# Covering a hydrophobic helical surface: a minibinder for SdpR

How does a small protein cover a long, oily surface while accommodating the charges along its edges? This is the problem posed by SdpR, a transcriptional repressor from Bacillales. The site is mostly helical, with leucines and aromatic rings that call for close packing and polar side chains that need a partner or access to water. All structures and outcomes here come from computation, and none has been measured.

Target sequence: MVNYYKRNLDQVFSVLSDPTRRSIIQELSKGEKTVKKLAEPFDMSLPAFSKHMKVLENAELVSFRKVGRYKYYYLHPQAFHEATKWLNDLESFWKSQLTSLEKYLLKEEKGGNNDDHNE

Starting binder, 92 residues: DNISPFDAAARLLDDAAEASMYLSKAVSAIKSGNKDEARIYLNAMEKAYRRMKKDYAIMKKNEKLLKDILKAAKRLLDQMKETMEKIASVLN

Computed backbone of the complex, before any changes:
């Protein structure tokens, strides 16, 4: 039985289901920004925008560093670690299934040739 | 399709899970002698694989951010191709 279903990845993708949060991630891919600069292209209050940033931070998709009194947000260096690990686990599963199939086929060939010893 | 690289990543993960389920079913069908059933699952795997390749191309538009996930996706796609080719050879 395949045990590679995305158990907790639905929670990660629910964070990214919001178009505002996806747009924030896109902006941060262009470089780090303060909350004020990051919020400028979005039509919402700063408190509402900060709520999105908190959700992204809690999901470990963004982080910040302080320079003086300013916080500069950036994409977390380990963003998508769980998704990356999930894909690596699936690769291992596919490899193991191929090996299992090859072993099965070898056994069936040998078993099917038991009576074919001097032809 | 005009989806973001993040939407493409999410869709790629969904398709990978779907293809992996079909792999399990295809292998089981082969071991049971049900080649017609296995061909159905192989076709479903191939469709998911093609969708994943499209998603992978979209994800590359944001390669720096998605570097690690792109590397893992590439390895999975290569392994899927090798495995599907073996299954296809078994099924003619």
């Amino acid at each position: 039985m395949v045990n590679y279903y995305k158990r907790n990845l639905d929670q990660v993708f629910s964070v990214l289901s919001d178009p505002t949060r996806r747009s924030i991630i896109q902006e941060l891919s262009k470089g780090e920004k303060t909350v004020k600069k990051l919020a400028e292209p979005f039509d919402m209050s700063l408190p509402a925008f900060s709520k999105h940033m908190k959700v992204l931070e809690n999901a470990e998709l963004v982080s910040f560093r302080k320079v003086g009194r300013y916080k500069y947000y950036y994409l977390h260096p380990q963003a998508f670690h769980e998704a990356t690990k999930w894909l690596n686990d699936l690769e291992s599963f596919w490899k193991s299934q191929l090996t299992s199939l090859e072993k099965y086929l070898l056994k069936e060939e040998k078993g099917g040739n038991n009576d074919d010893h001097n032809e | 399709d005009n989806i973001s690289p993040f939407d493409a990543a999410a869709r790629l993960l969904d398709d990978a899970a779907e293809a992996s389920m079909y792999l399990s079913k295809a292998v089981s069908a082969i071991k049971s002698g049900n080649k017609d059933e296995a061909r159905i699952y192989l076709n479903a795997m191939e469709k998911a694989y093609r969708r994943m390749k499209k998603d992978y191309a979209i994800m590359k538009k944001n390669e720096k951010l998605l570097k690690d996930i792109l590397k893992a996706a590439k390895r999975l796609l290569d392994q899927m191709k090798e495995t599907m080719e073996k299954i296809a050879s078994v099924l003619n």

The binder has three helices. Helices 1 and 3 run along the target from I25 and F80 at one end, past L87 and W94, to L101 and L105 at the other. Helix 2 reaches target W94 through M45. Each mutant is built from and compared with the current lead, initially the starting binder.

## 1. S32K+I69M

This pair is predicted to be tolerated, with no real gain, and the lead is unchanged. Binder position 32 has no steady target contact as either residue. In helix 3, the longer M69 keeps isoleucine's packing on target L87 and backbone hydrogen bond to T84, adding packing against F13, F80, A83 and T84. Binder L12 loses target L87, which may offset this.

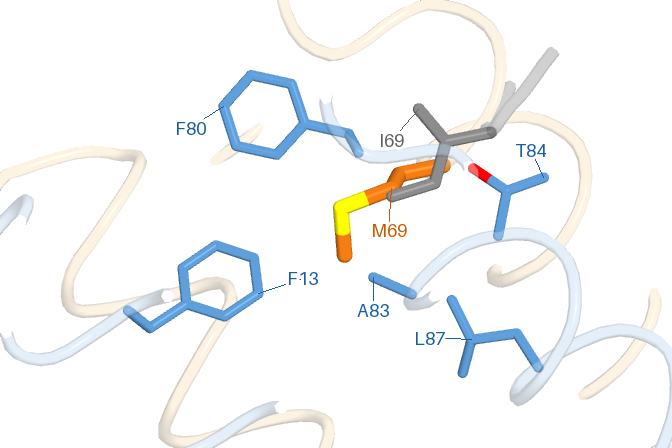
I69M, with the old side chain in gray, the new one in orange and target F13, F80, A83, T84 and L87 in blue. The close-ups each come from a single predicted structure, whose polar contacts are dashed; the text goes by what most predictions agree on, which may be fewer bonds.

## 2. D14N+A17G+E63K

Predicted binding hardly changes, so the lead stays. Neutral N14 gives up the salt bridge to target K6, suggesting that this ion pair is dispensable. Binder position 17 only grazes target W86 and L90 before and after, and position 63 stays off the interface.

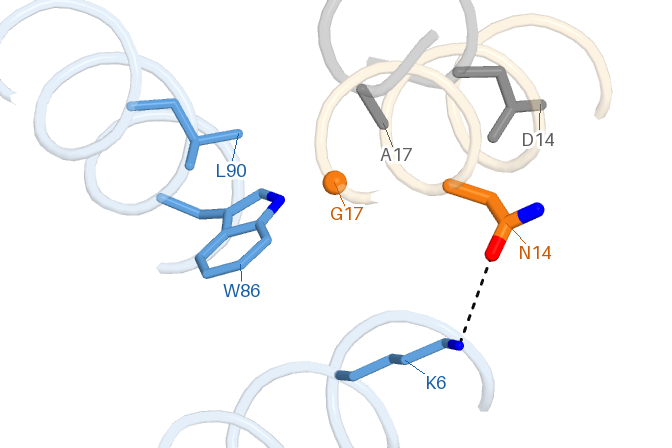
A17G and D14N with target K6, W86 and L90.

## 3. S24P+E85D

These substitutions are predicted to be neutral and are not kept. Proline rests against target F93, which serine only brushed, but it usually strains a helix, so benefit and cost may cancel. Neither acid at binder position 85 engages the target.

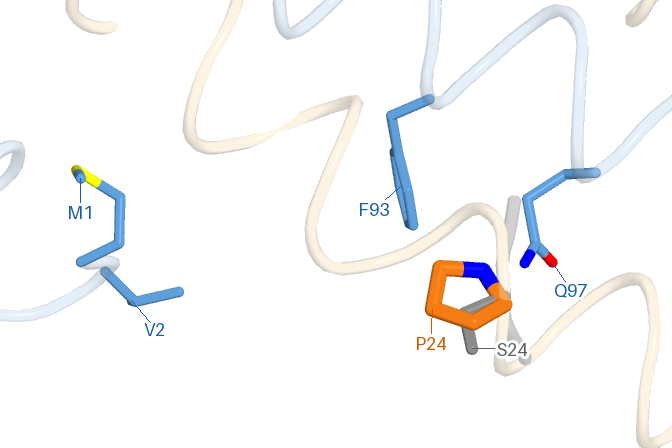
S24P with target M1, V2, F93 and Q97.

## 4. A17G+I69M

The combination is predicted to be tolerated and leaves the lead in place. Binder G17 remains marginal to target W86 and L90. M69 reaches target F80 and A83, but here without the T84 hydrogen bond or L87 packing, exchanging one set of contacts for another.

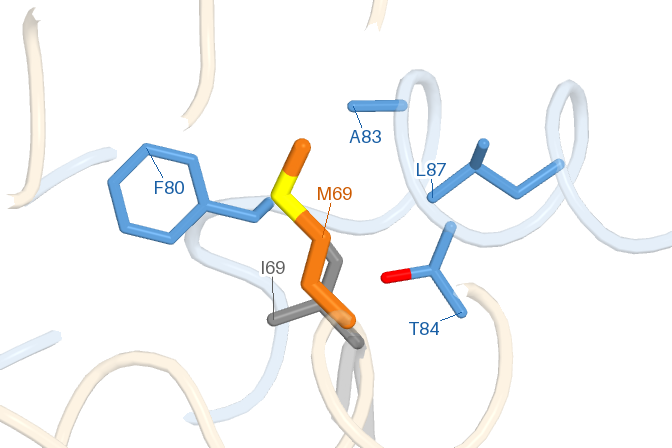
I69M with target F80, A83, T84 and L87.

## 5. F6W+L66K+L76F

No appreciable change in binding is predicted, and the lead stands. The larger W6 keeps target F80 and trades I25 for L16 and R22. Binder K66 still packs on target F80, presumably through its methylene chain, and F76 retains leucine's contacts with target L90, E91 and W94. There seems to be room for larger rings, without an evident reward.

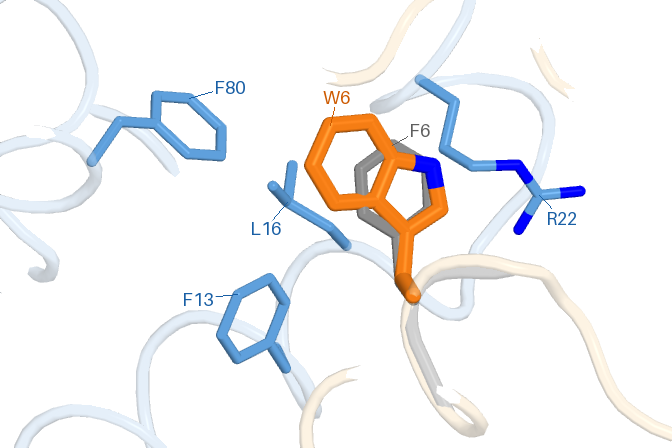
F6W with target F13, L16, R22 and F80, the old binder overlaid on the new pose.

## 6. L66M+A72L

This mutant is predicted to be tolerated but is not adopted. Binder L72 adds target T84 to the L87 contact that alanine made, while M66 leaves target F80. Nearby, binder I69 shifts from target T84 and L87 to F80, so the added bulk appears mainly to redistribute packing.

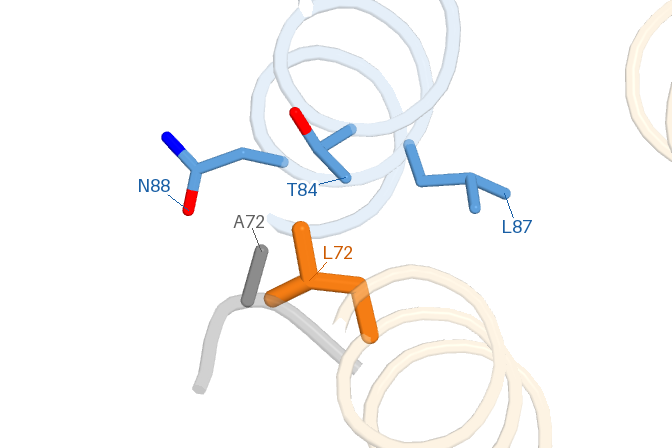
A72L with target T84, L87 and N88.

## 7. F6V+D7Q+M45L

Binding is predicted to stay about the same, as does the lead. The smaller V6 holds target F80 but loses I25, and Q7 gives up the salt bridge to target R22. Binder L45 takes over methionine's contact with target W94. The contacts do not explain why these losses cost so little.

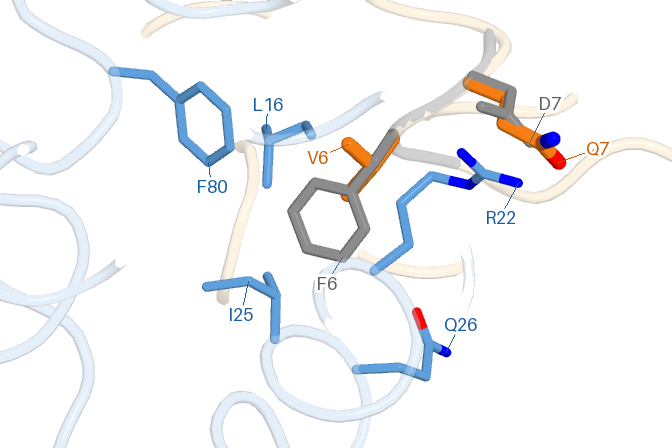
F6V and D7Q with target L16, R22, I25, Q26 and F80.

## 8. S4T+L65Y+Q79P

These substitutions are predicted to improve binding, and all three enter the current lead. In the binder's opening loop, T4 packs against target Q26, whereas serine only skimmed R22. In helix 3, Y65 lays a broader side chain on leucine's partners, target S29 and L75, and P79 keeps glutamine's, target W94 and K95. Binder F6, L13 and T83 also gain target S29, A83 and L98, respectively, though A10 loses target F13. A closer overall fit is plausible, but no single substitution can take the credit.

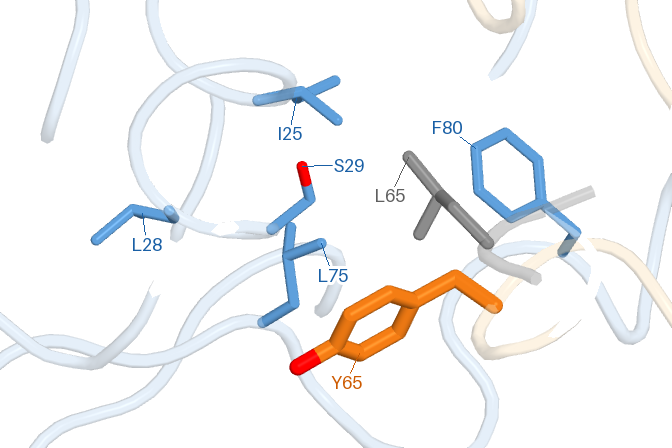
L65Y with target I25, L28, S29, L75 and F80.

## 9. L13M+M80V+K86R

The mutant is predicted to impair binding and is dropped. Binder M13 adds target L9 and F13 to A83, W86 and L87; V80 keeps target W94; and R86 keeps target L98 while forming a salt bridge with E102. However, binder S20 loses target F93 and I30 loses L101. Local gains may come at the expense of how helix 1 sits.

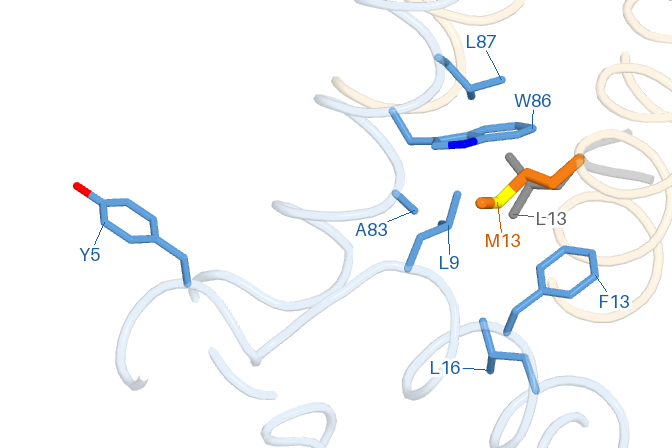
L13M with target Y5, L9, F13, L16, A83, W86 and L87.

## 10. Y65L+I69L

This pair is predicted to be damaging, and the lead is retained. Binder L65 settles on target I25 and F80 instead of S29 and L75. L69 packs on target A83, T84 and L87 but lacks the backbone hydrogen bond. Binder T4 and F6 also leave target Q26. The result is consistent with a role for tyrosine, although the second substitution confounds the test.

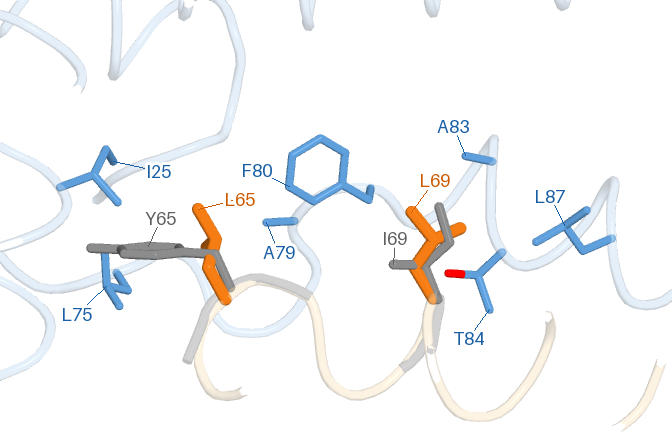
Y65L and I69L with target I25, L75, A79, F80, A83, T84 and L87, the old binder overlaid on the new pose.

## 11. L23W+L66V+L76E

Predicted binding is severely impaired, and the mutant is rejected. No reliable complex emerges, so only the old contacts can guide us. Binder L23 lay against target F93, W94 and Q97, L66 against F80, and L76 against L90, E91 and W94. Glutamate would bring a negative charge onto oily residues and next to target E91, while tryptophan could crowd the aromatic patch. Either might disrupt the interface.

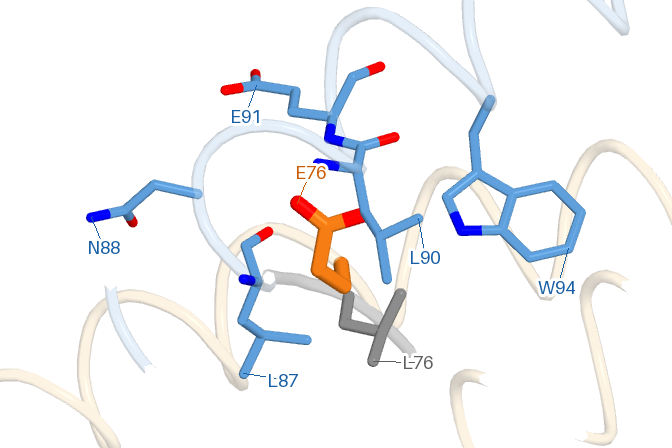
L76E with target L87, N88, L90, E91 and W94.

## 12. L13V+L23S+R75K

These changes are predicted to be strongly damaging and are discarded. Binder V13 keeps target A83, W86 and L87 and adds Y5 and L9, but is shorter and less suited to a helix. S23 hydrogen-bonds to target Q97 yet offers F93 and W94 little nonpolar surface. K75 swaps the salt bridge with target E91 for a hydrogen bond to N88. Shrinking both leucines is a likely cause.

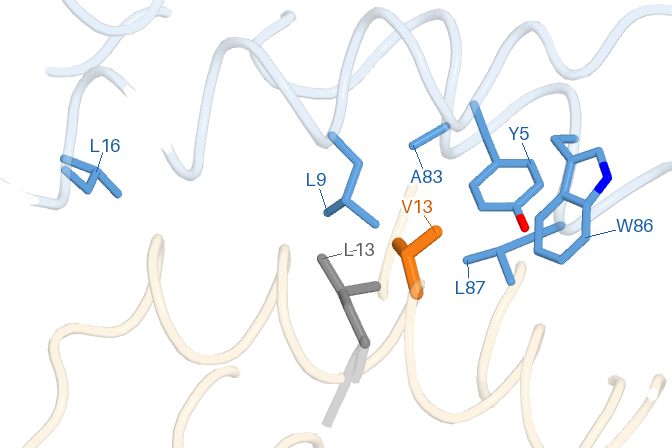
L13V with target Y5, L9, L16, A83, W86 and L87.

## 13. L13I+N62H

The pair is predicted to impair binding, so the lead holds. Binder I13 keeps target W86 but moves from A83 and L87 to L9 and F13, a reminder that isomers differ in shape. In the loop before helix 3, H62 loses asparagine's hydrogen bond to target S29 and merely brushes Q26. Either loss could matter.

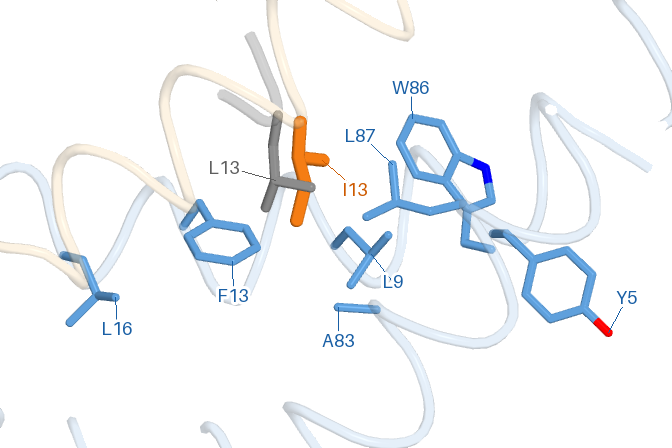
L13I with target Y5, L9, F13, L16, A83, W86 and L87.

## 14. L12N+A17S+L66I

A damaging effect is predicted, and none of these is kept. Polar N12 scarcely reaches target L87, which leucine covered. Binder S17 replaces packing on target Y5 and W86 with a hydrogen bond to W86, and I66 leaves target F80. The new polar bond apparently cannot repay the lost hydrophobic cover.

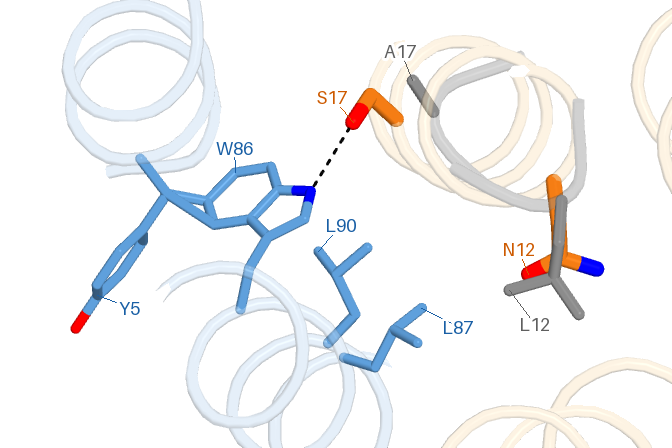
A17S and L12N with target Y5, W86, L87 and L90.

## 15. D7E+L12F+T83V

Binding is predicted to weaken, leaving the lead unchanged. Binder E7 keeps its charge but loses target R22. F12 still meets target L87, and V83 still meets W94 and L98. Since the R22 salt bridge was expendable in mutant 7, wider shifts may matter more: binder F6 loses target Q26, Y65 loses S29, and K31 loses its backbone hydrogen bond to Y104.

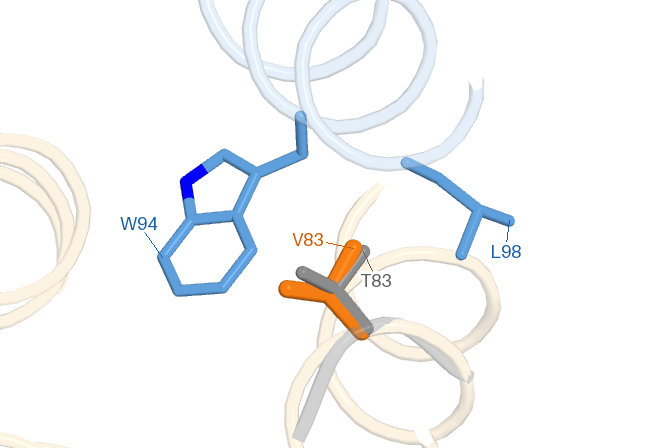
T83V with target W94 and L98, the old binder overlaid on the new pose.

## 16. I3M+I69M

This pair is predicted to be advantageous, and both substitutions join the current lead. Binder position 3 has no steady target contact either way. M69 adds target F80 and A83 while preserving L87 and the T84 backbone hydrogen bond, and binder F6 gains target L75. Flexible methionine may fill this region better, but mutants 1 and 4 carried it without gain, so the benefit may depend on M3 or on the substitutions from mutant 8.

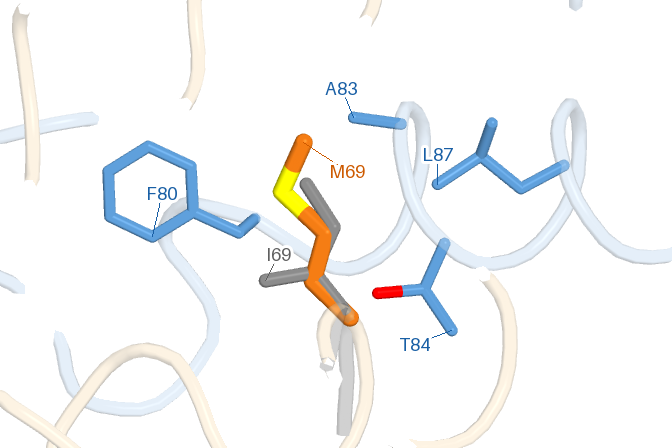
I69M with target F80, A83, T84 and L87.

## 17. M45H+Y65F+M80S

The mutant is predicted to be highly damaging and is set aside. Its bound position cannot be modelled with confidence. Both binder methionines had packed on target W94, and polar replacements would strip away much of that nonpolar cover. This seems a likelier cause than losing the Y65 hydroxyl near target S29 and L75, though the effects cannot be separated.

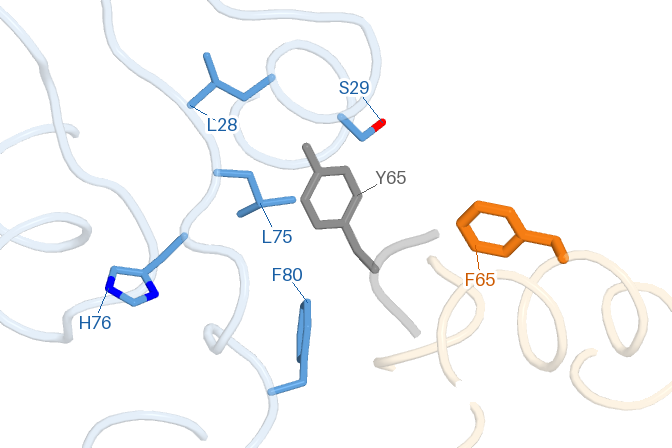
Y65F with target L28, S29, L75, H76 and F80, the mutant overlaid on the earlier design's pose.

## 18. R75K+K86A

These substitutions are predicted to be tolerated, without displacing the lead. Binder K75 preserves the packing and salt bridge with target E91, and A86 touches target L101 instead of L98. Lysine can therefore serve at position 75, which strengthens the suspicion that the leucine substitutions drove the result for mutant 12.

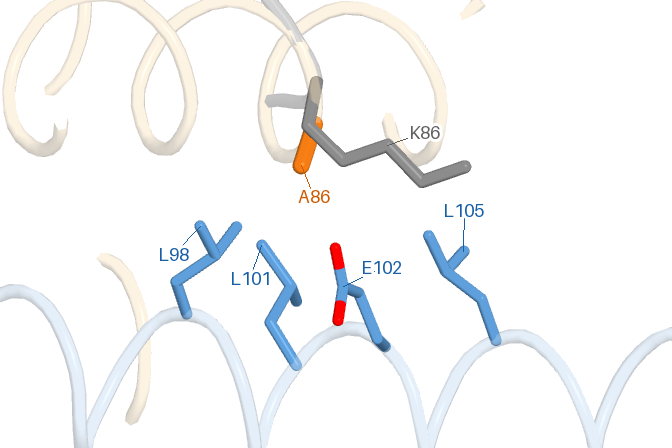
K86A with target L98, L101, E102 and L105.

## 19. D7K+A17R

This pair is predicted to impair binding sharply and is not carried forward. Binder K7 puts a positive charge beside target R22, turning attraction into repulsion. R17 pushes a long, charged side chain against target F13 and W86, where alanine had packed on W86. Binder T4, F6 and M69 also lose target Q26, L75 and F80, respectively. Repulsion and crowding may both contribute.

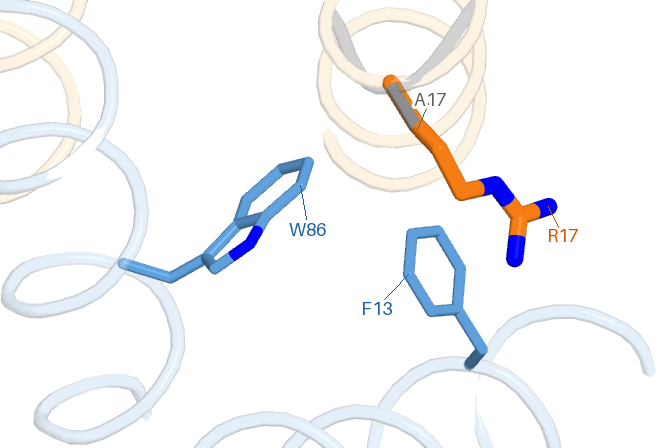
A17R with target F13 and W86.

## What this target asks of a binder

The best design is mutant 16, which carries I3M+S4T+L65Y+I69M+Q79P relative to the start. It is predicted to bind far better than the starting binder, with a confidently modelled interface.

Final binder: DNMTPFDAAARLLDDAAEASMYLSKAVSAIKSGNKDEARIYLNAMEKAYRRMKKDYAIMKKNEKYLKDMLKAAKRLLDPMKETMEKIASVLN

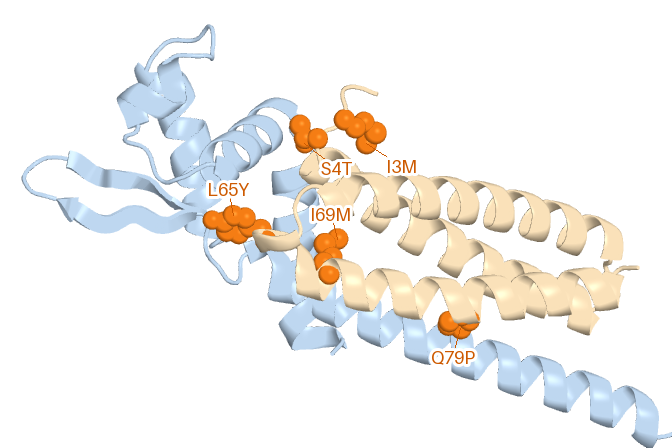
The final complex, with the target in pale blue, the binder in pale orange and side chains that differ from the start as orange spheres.

The predictions favor continuous, well-fitted nonpolar cover, though grouped substitutions make each assignment an inference. Target W94 is the hub, enclosed by binder L23, M45, L76 and M80, with P79 and T83 alongside and a hydrogen bond from S20. Leucine at 45 and phenylalanine at 76 appear acceptable. Against target A83, W86 and L87, binder position 13 is best left as leucine, since every mutant replacing it fares worse, and position 17 should stay small.

Around target S29, L75 and F80, the favored arrangement combines binder F6, Y65 and M69, with T4 on target Q26 and N62 hydrogen-bonded to S29. At the far end, binder I30 and V90 cover target L101 and L105. Along the edges, the models suit an acidic or neutral residue at binder position 7, facing target R22, and a basic one at 75, facing target E91.

The predictions argue against polar or charged replacements in the hydrophobic cluster around target W94, a positive charge beside target R22, and bulk at binder position 17. They also give little reason to chase an extra salt bridge or hydrogen bond at the expense of existing packing.